Redesigning a nanobody against an Rrf2 family regulator

The surface this nanobody covers is a mix of helix, strand and loop, with hydrophobic and charged side chains lying close together. It belongs to an Rrf2 family transcriptional regulator from Bacillota. All structures and outcomes here are computed, and none comes from a laboratory measurement.

Target sequence: MQLKVSTDYAIRIVLYIAIKKDIVQSKELSETLGIPQSTVFKIGKKLSDNEIISIATGIQGGFKLKKHPKDISIFSIIDIFEPTIRINSCLEEDKYCSRFATETCPVRKVYCTMQKHFEEYLKKIKILDLI

Starting nanobody: EVQLVESGGGLVQPGGSLRLSCAASGFLSLYGWMGWFRQAPGQEREFVAAIQLFLGDTDYSDSAEGRFTISRDNAKNTVYLQMNSLKPEDTGVYFCARAVWYDDEYDPDVWGQGTQVTVSS

Computed backbone of the complex, before any changes:
Amino acid sequence: MQLKVSTDYAIRIVLYIAIKKDIVQSKELSETLGIPQSTVFKIGKKLSDNEIISIATGIQGGFKLKKHPKDISIFSIIDIFEPTIRINSCLEEDKYCSRFATETCPVRKVYCTMQKHFEEYLKKIKILDLI
Amino acid sequence: EVQLVESGGGLVQPGGSLRLSCAASGFLSLYGWMGWFRQAPGQEREFVAAIQLFLGDTDYSDSAEGRFTISRDNAKNTVYLQMNSLKPEDTGVYFCARAVWYDDEYDPDVWGQGTQVTVSS
């Protein structure tokens, strides 16, 4: 499984905002992180729609955190930007398995356990832990 | 887990100088703020100075501005506070802290044990 580029950018945008004292403009994020400014705006709006950051408009506007870094998990950001966090297709809601025995499949049981640990790990990592 | 250990405190005459060190053990992310806070007897801890380890930005209290200089050596995981022109009012226990800037304040989440600075004739 490989995270989307936009997911990686989102994590780095949130992290950079978290280390600044002042409201951070999209131009500063773009120049510092090497992310196109239009992409910074798109990601910023999605983060704002999901209550991770707030956006102030105007010439002196920009981005700031809406939550304390201790309250922002890596999981919450990944969940916003990834259509699925499942490690295998047989963990999806359609439960596709080539053998038709998803409940009793010992391989699927291993995947379910791995998926649970994966999610628990990501939920424990906060932006605070990265700064 | 990060642990912070201060050193360099002591007794000094008014007008003298001291250099405090704060060594971090364990992994210290460069994205945090490291700062110094001080506490006089019977008083609350007050902010003295902070440095953003990645960007190098510095911040000082009004009483520290112009007399104290905060610096870092990221290779040694160490932050320094050079204190010049010391006054009796600077007397107290100096604490190193890791903090985030949030809601217009520093919010420390790791503290050292402190080092005593005494300025007296």

Numbering runs sequentially along each chain, without an antibody scheme. Each mutant is built on, and compared with, the working design, meaning the best so far. The starting nanobody has no reliable position on the target, so its contacts are unknown.

Problem: What does Arg98→Tyr do in CDR3, the nanobody's third binding loop?

Solution: The mutant ranks lower than the starting design and is dropped. An aromatic ring replaces a positive charge, but neither version can be placed reliably, so contacts cannot explain the result.

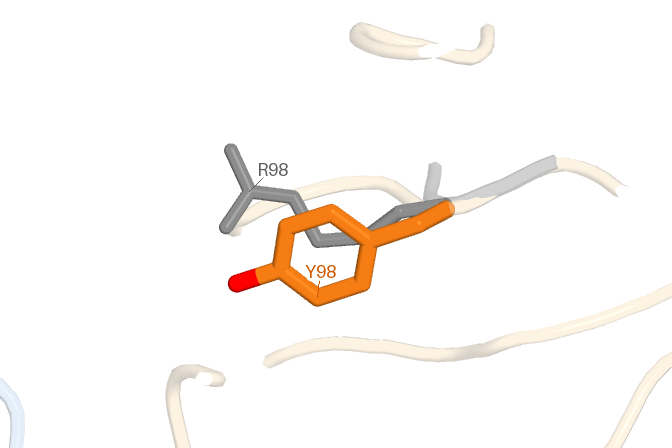
Arg98→Tyr, with the old side chain gray and the new one orange; target residues are blue in close-ups, though none is near enough to draw here. Here and below, any dashes link polar atoms that lie close in one sampled model; the discussion ignores those that don't recur across predictions.

Problem: How does Trp101→Glu, also in CDR3, compare?

Solution: It scores below the starting design. Losing a broad nonpolar ring may cost more than an acid can repay, although without a dependable structure that remains a guess.

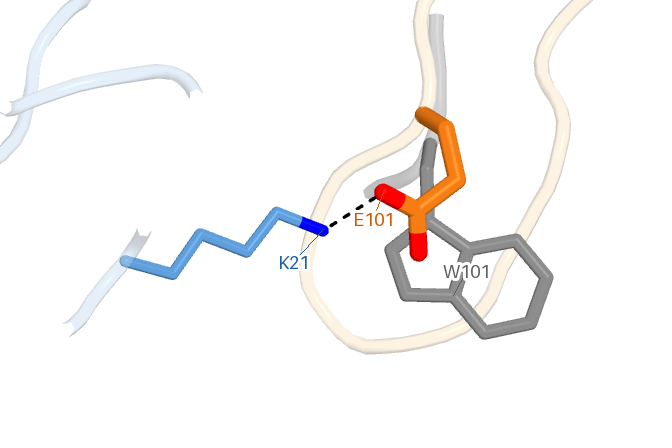
Trp101→Glu overlaid beside target Lys21.

Problem: What happens when Gly32→Met adds a side chain in CDR1?

Solution: This mutant comes out behind in the prediction, and the starting design stays. Methionine adds bulk and restricts the backbone, but the binding position is still unsettled and the cause is unclear.

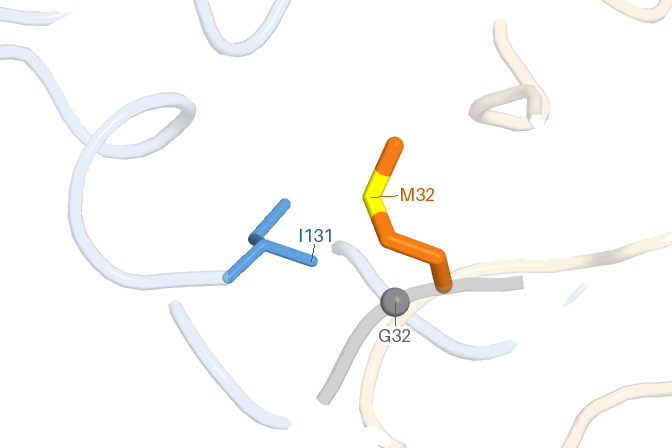
Gly32→Met with target Ile131.

Problem: What comes of Tyr31→Leu + Phe54→Leu, in CDR1 and CDR2?

Solution: The modelled interaction gets stronger, and both substitutions enter the working design. The nanobody now takes up a defined position. Its Leu31 rests against target Ile19 and Ile131, while its Leu54 only grazes Ile19. A branched hydrocarbon plausibly suits those isoleucines, since nonpolar surfaces can shield each other from water. Leu31 has the fuller contact, but the substitutions arrive together and neither can take the credit alone.

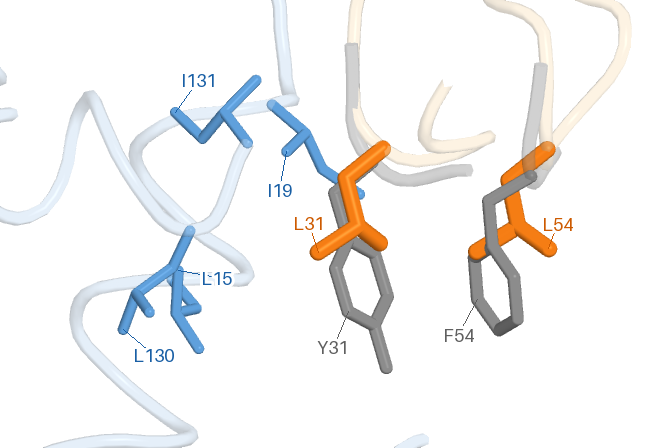
Tyr31→Leu + Phe54→Leu with target Leu15, Ile19, Leu130 and Ile131.

Problem: How does the working design respond to Trp101→Arg?

Solution: The mutant is predicted to bind far more weakly and is set aside. The binder's Trp101 lies against target Lys21 and hydrogen bonds to its backbone, whereas the arginine version has no clear placement. A ring can cover the hydrocarbon stem of a lysine. Arginine probably does this less well, and it may be repelled by the lysine's positive tip.

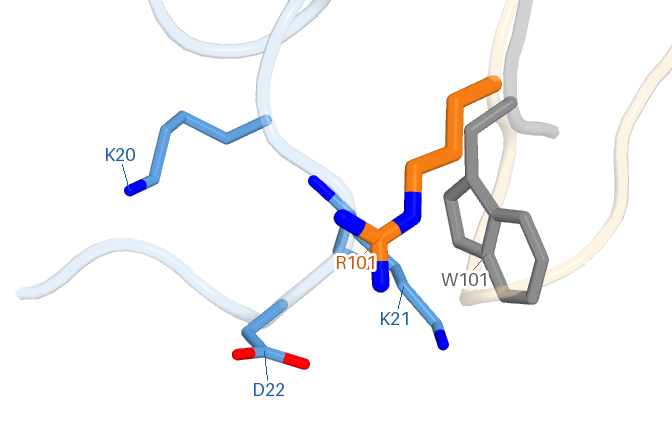
Trp101→Arg overlaid near target Lys20, Lys21 and Asp22.

Problem: Where does Leu31→Phe + Leu55→Tyr rank?

Solution: It ranks lower, so both leucines stay. In the working design, Leu31 meets target Ile19 and Ile131, and Leu55 in CDR2 brushes target Tyr16, Ile19 and Lys20. With the rings in place, the arrangement becomes uncertain. Either may be too bulky or rigid for the surface around Ile19, but their effects cannot be separated.

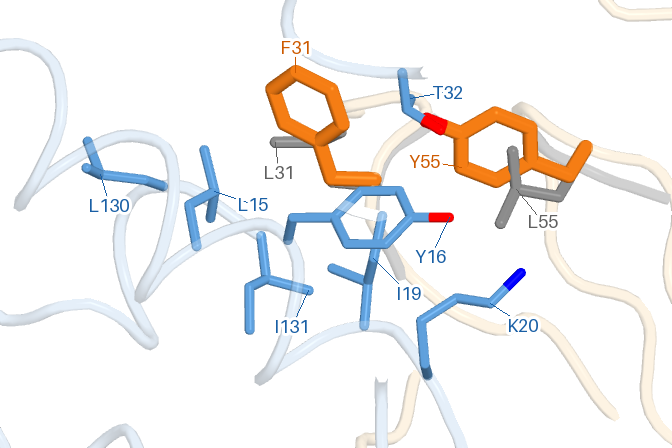
Leu31→Phe + Leu55→Tyr with target residues including Tyr16, Ile19, Lys20 and Ile131.

Problem: What is the effect of Gly32→Lys + Leu55→Trp + Asp59→Asn?

Solution: The combination scores far below the working design and is discarded. Beforehand, binder Gly32 just reaches target Ile131, binder Leu55 skims target Tyr16, Ile19 and Lys20, and binder Asp59 sits against target Lys21 in a salt bridge. Afterwards, no dependable complex emerges. Removing an acid and adding a lysine probably makes a poorer match to the target's positive charges, and tryptophan may crowd its neighbours. Any of these could contribute.

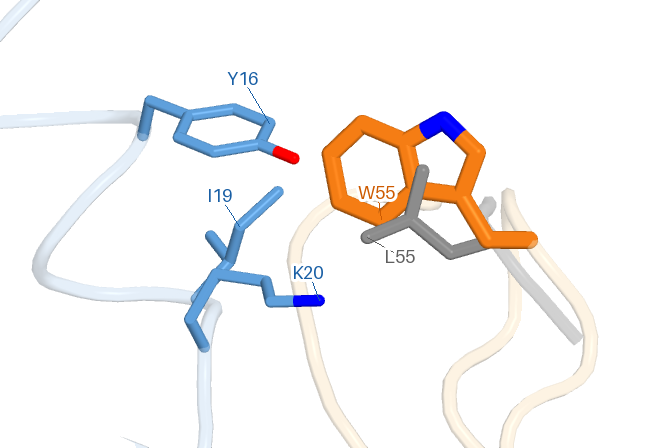
The Leu55→Trp substitution overlaid near target Tyr16, Ile19 and Lys20.

Problem: What does Asp109→Ile do near the end of CDR3?

Solution: The mutant is predicted to bind more tightly and becomes the working design. Aspartate makes only glancing contact with target Leu128, while isoleucine settles against it. A hydrocarbon is likely the better neighbour for leucine, because burying a charge is costly. Binder Arg98 also gains a hydrogen bond to the backbone of target Ile131, so part of the benefit may be indirect.

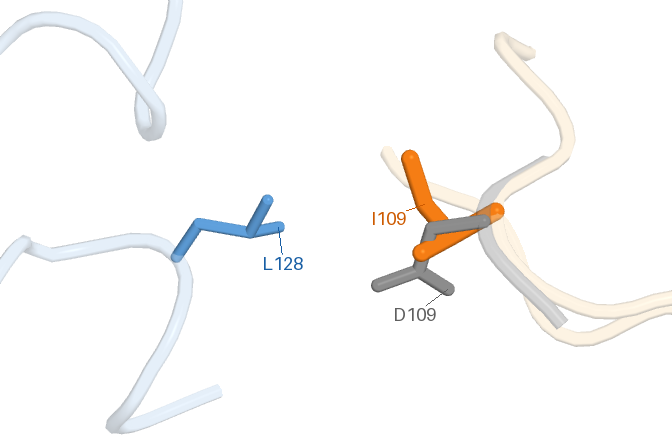
Asp109→Ile with target Leu128.

Problem: How does Tyr102→Leu fare in the middle of CDR3?

Solution: It falls far behind in the prediction, and tyrosine stays. Binder Tyr102 lies along target Lys66, Lys67 and His68 and hydrogen bonds to the backbone of Lys66. With leucine, the nanobody loses its defined position. This polar target loop seems to want more than hydrophobic bulk, and leucine offers neither a flat ring nor a hydroxyl.

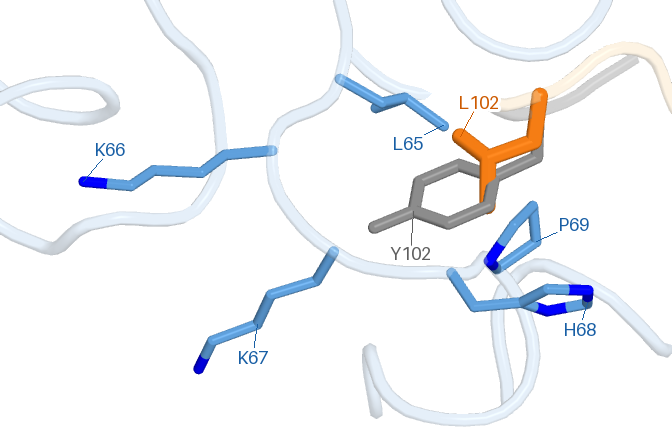
Tyr102→Leu beside the target stretch from Leu65 to Pro69.

Problem: What follows from Trp101→Asn?

Solution: The modelled interaction gets much weaker, and the working design is unchanged. Tryptophan covers target Lys21 and bonds to its backbone, but the asparagine mutant cannot be located with confidence. Asparagine can also donate a hydrogen bond and carries no charge, which suggests that the lost nonpolar surface matters here.

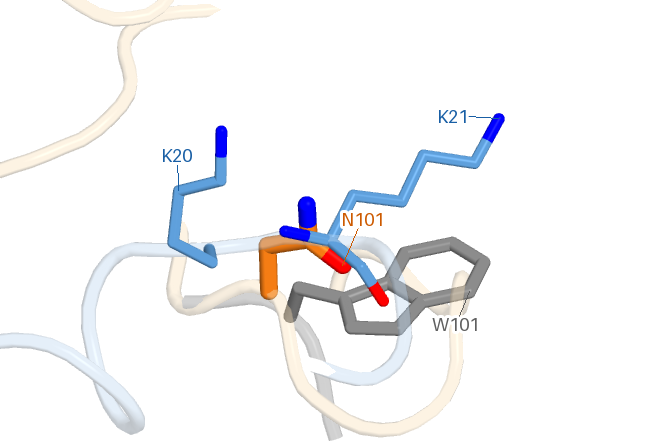
Trp101→Asn overlaid near target Lys20 and Lys21.

Problem: And what of Val100→Gln, next door in CDR3?

Solution: It ranks far lower and is not kept. Binder Val100 presses against target Ile131, whereas glutamine leaves the complex unresolved. A longer side chain ending in an amide probably fits poorly against a hydrocarbon that cannot replace its hydrogen bonds to water.

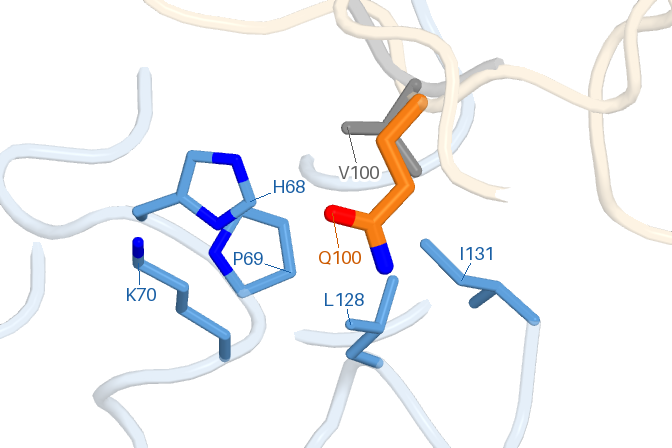
Val100→Gln overlaid among target His68, Pro69, Lys70, Leu128 and Ile131.

Problem: How does Leu53→Pro + Trp101→Tyr + Asp103→Gly turn out?

Solution: It scores above the working design, and all three substitutions are carried forward. Binder Tyr101 still leans on target Lys21 but lacks tryptophan's hydrogen bond to the backbone, so that bond appears dispensable in this setting. Binder positions 53 and 103 make no lasting target contact before or after.

Elsewhere, binder Ser29 gains a hydrogen bond to the backbone of target Ile131, binder Leu55 closes onto target Ile19, and binder Tyr102 reaches target Leu65. Proline restricts a backbone and glycine frees it, so the loops may be settling differently, though no single substitution can be credited.

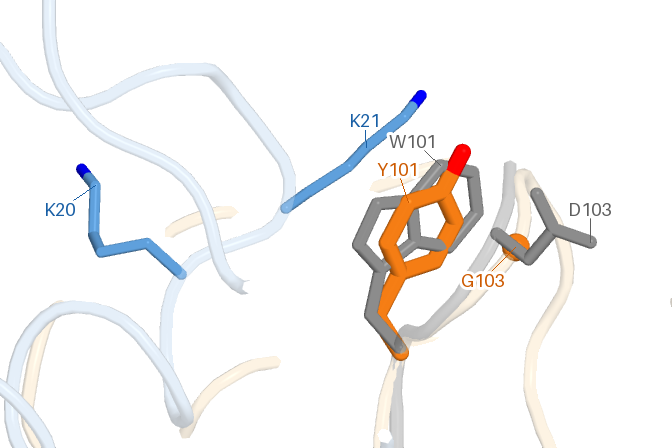
Trp101→Tyr + Asp103→Gly with target Lys20 and Lys21.

Problem: What does the prediction make of Tyr102→Ser?

Solution: Binding is expected to be far weaker, so Tyr102 is retained. The tyrosine now spans target Leu65 to His68 and keeps its bond to the Lys66 backbone, while the serine mutant finds no clear seat. Serine has a hydroxyl but little reach or surface. Together with the leucine result, this suggests that the site favors a hydroxyl carried on a long, flat side chain.

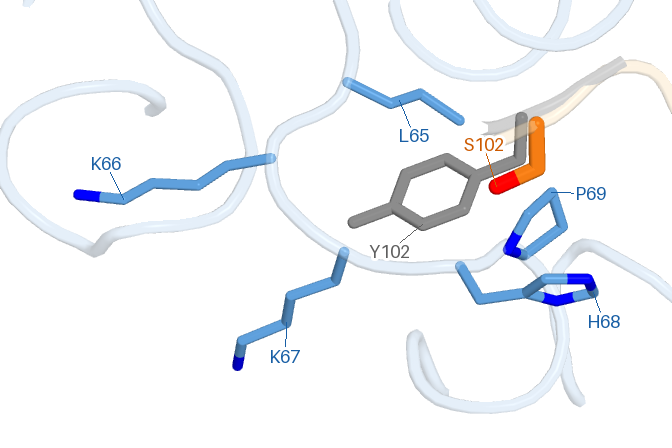
Tyr102→Ser beside target Leu65, Lys66, Lys67, His68 and Pro69.

Problem: Where does Ser29→Arg + Val100→Ile + Tyr101→Ala land?

Solution: It comes out behind in the prediction and is not adopted, although the complex remains defined. Binder Arg29 hydrogen bonds to the backbone of target Asp129, in place of serine's bond to Ile131, and lies against target Leu130 and Ile131. Binder Ile100 keeps valine's contact with target Ile131 and adds His68, Pro69 and Leu128. Binder Ala101 still meets target Lys21, as binder Tyr106 now does too.

However, binder Asp59 no longer nestles against that lysine, and binder Tyr102 loses its close fit with target Leu65 and Lys66. Those losses, or the missing ring at position 101, may outweigh the gains. New contacts in one place need not improve the whole interface.

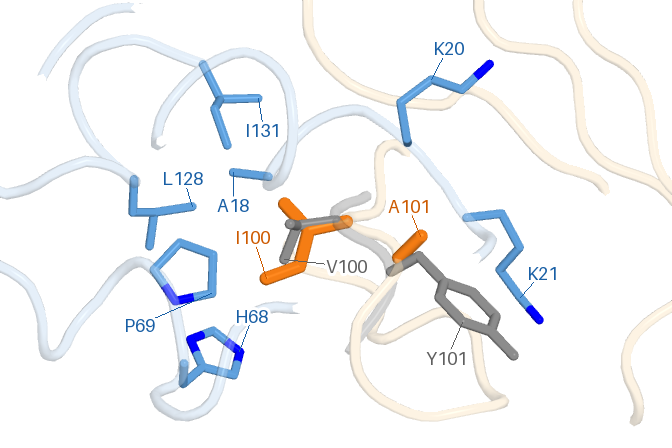
Val100→Ile + Tyr101→Ala with target residues including Lys21, His68, Pro69, Leu128 and Ile131.

Problem: What results from Tyr101→Gln + Tyr102→Trp?

Solution: The pair scores far below the working design, which stands. The binder's tyrosines cover target Lys21 and the stretch from Leu65 to His68, and without them its placement is unreliable. Glutamine may share the drawback of the other strongly polar residues tried at position 101, and tryptophan may not reproduce tyrosine's bond to the target Lys66 backbone. The share due to each is unknown.

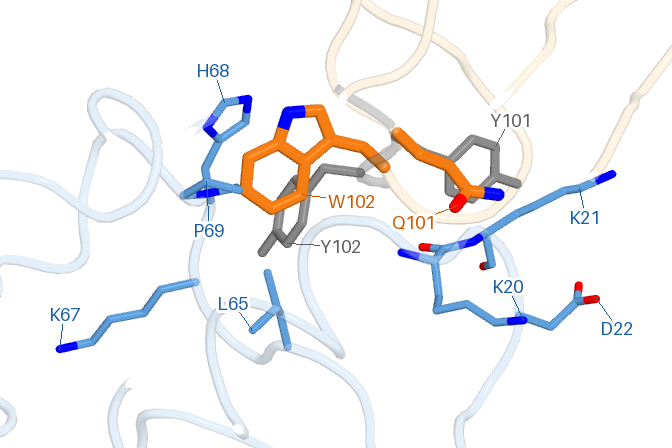
Tyr101→Gln + Tyr102→Trp overlaid near target residues including Lys21, Leu65, Lys67 and His68.

The best design overall carries Tyr31→Leu + Leu53→Pro + Phe54→Leu + Trp101→Tyr + Asp103→Gly + Asp109→Ile. It ranks far higher than the start, and its interface is predicted with moderate confidence.

Final nanobody: EVQLVESGGGLVQPGGSLRLSCAASGFLSLLGWMGWFRQAPGQEREFVAAIQPLLGDTDYSDSAEGRFTISRDNAKNTVYLQMNSLKPEDTGVYFCARAVYYGDEYDPIVWGQGTQVTVSS

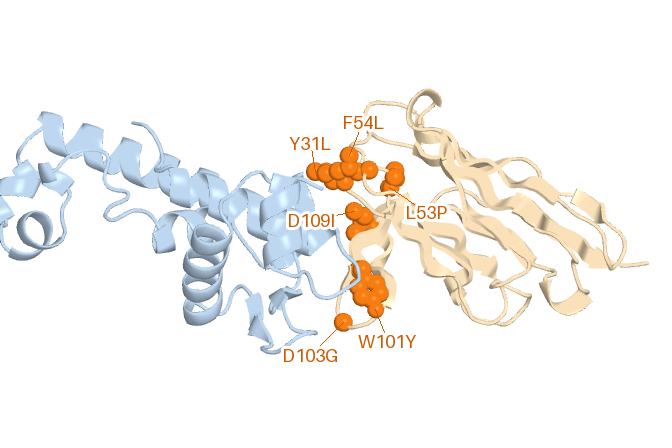
The final complex, with the target pale blue, the binder pale orange and side chains that differ from the start as orange spheres.

What, then, does this target want from a binder? The predictions favor aliphatic side chains on its hydrophobic surface: binder Leu31 against target Leu15, Ile19 and Ile131, Leu55 against target Tyr16, Ile19 and Lys20, Val100 against target Ile131, and Ile109 against target Leu128. They also favor a ring at binder position 101 over target Lys21, and tyrosine at 102 along target Leu65 to His68.

Polar contacts complete the modelled interface. Binder Asp57 and Asp59 form salt bridges with target Lys20 and Lys21 respectively. Binder Ser29 and Arg98 hydrogen bond to the target backbone at Ile131, binder Trp33 does so at Ile19, and binder Asp107 bonds to target His68.

On the binder, the predictions argue against charged or amide side chains at 101, glutamine at 100, methionine at 32, tyrosine at 98 and every replacement tried for Tyr102. Rings at 31 and 55 and loss of the acid at 59 also look unfavorable, though that evidence comes only from combined substitutions.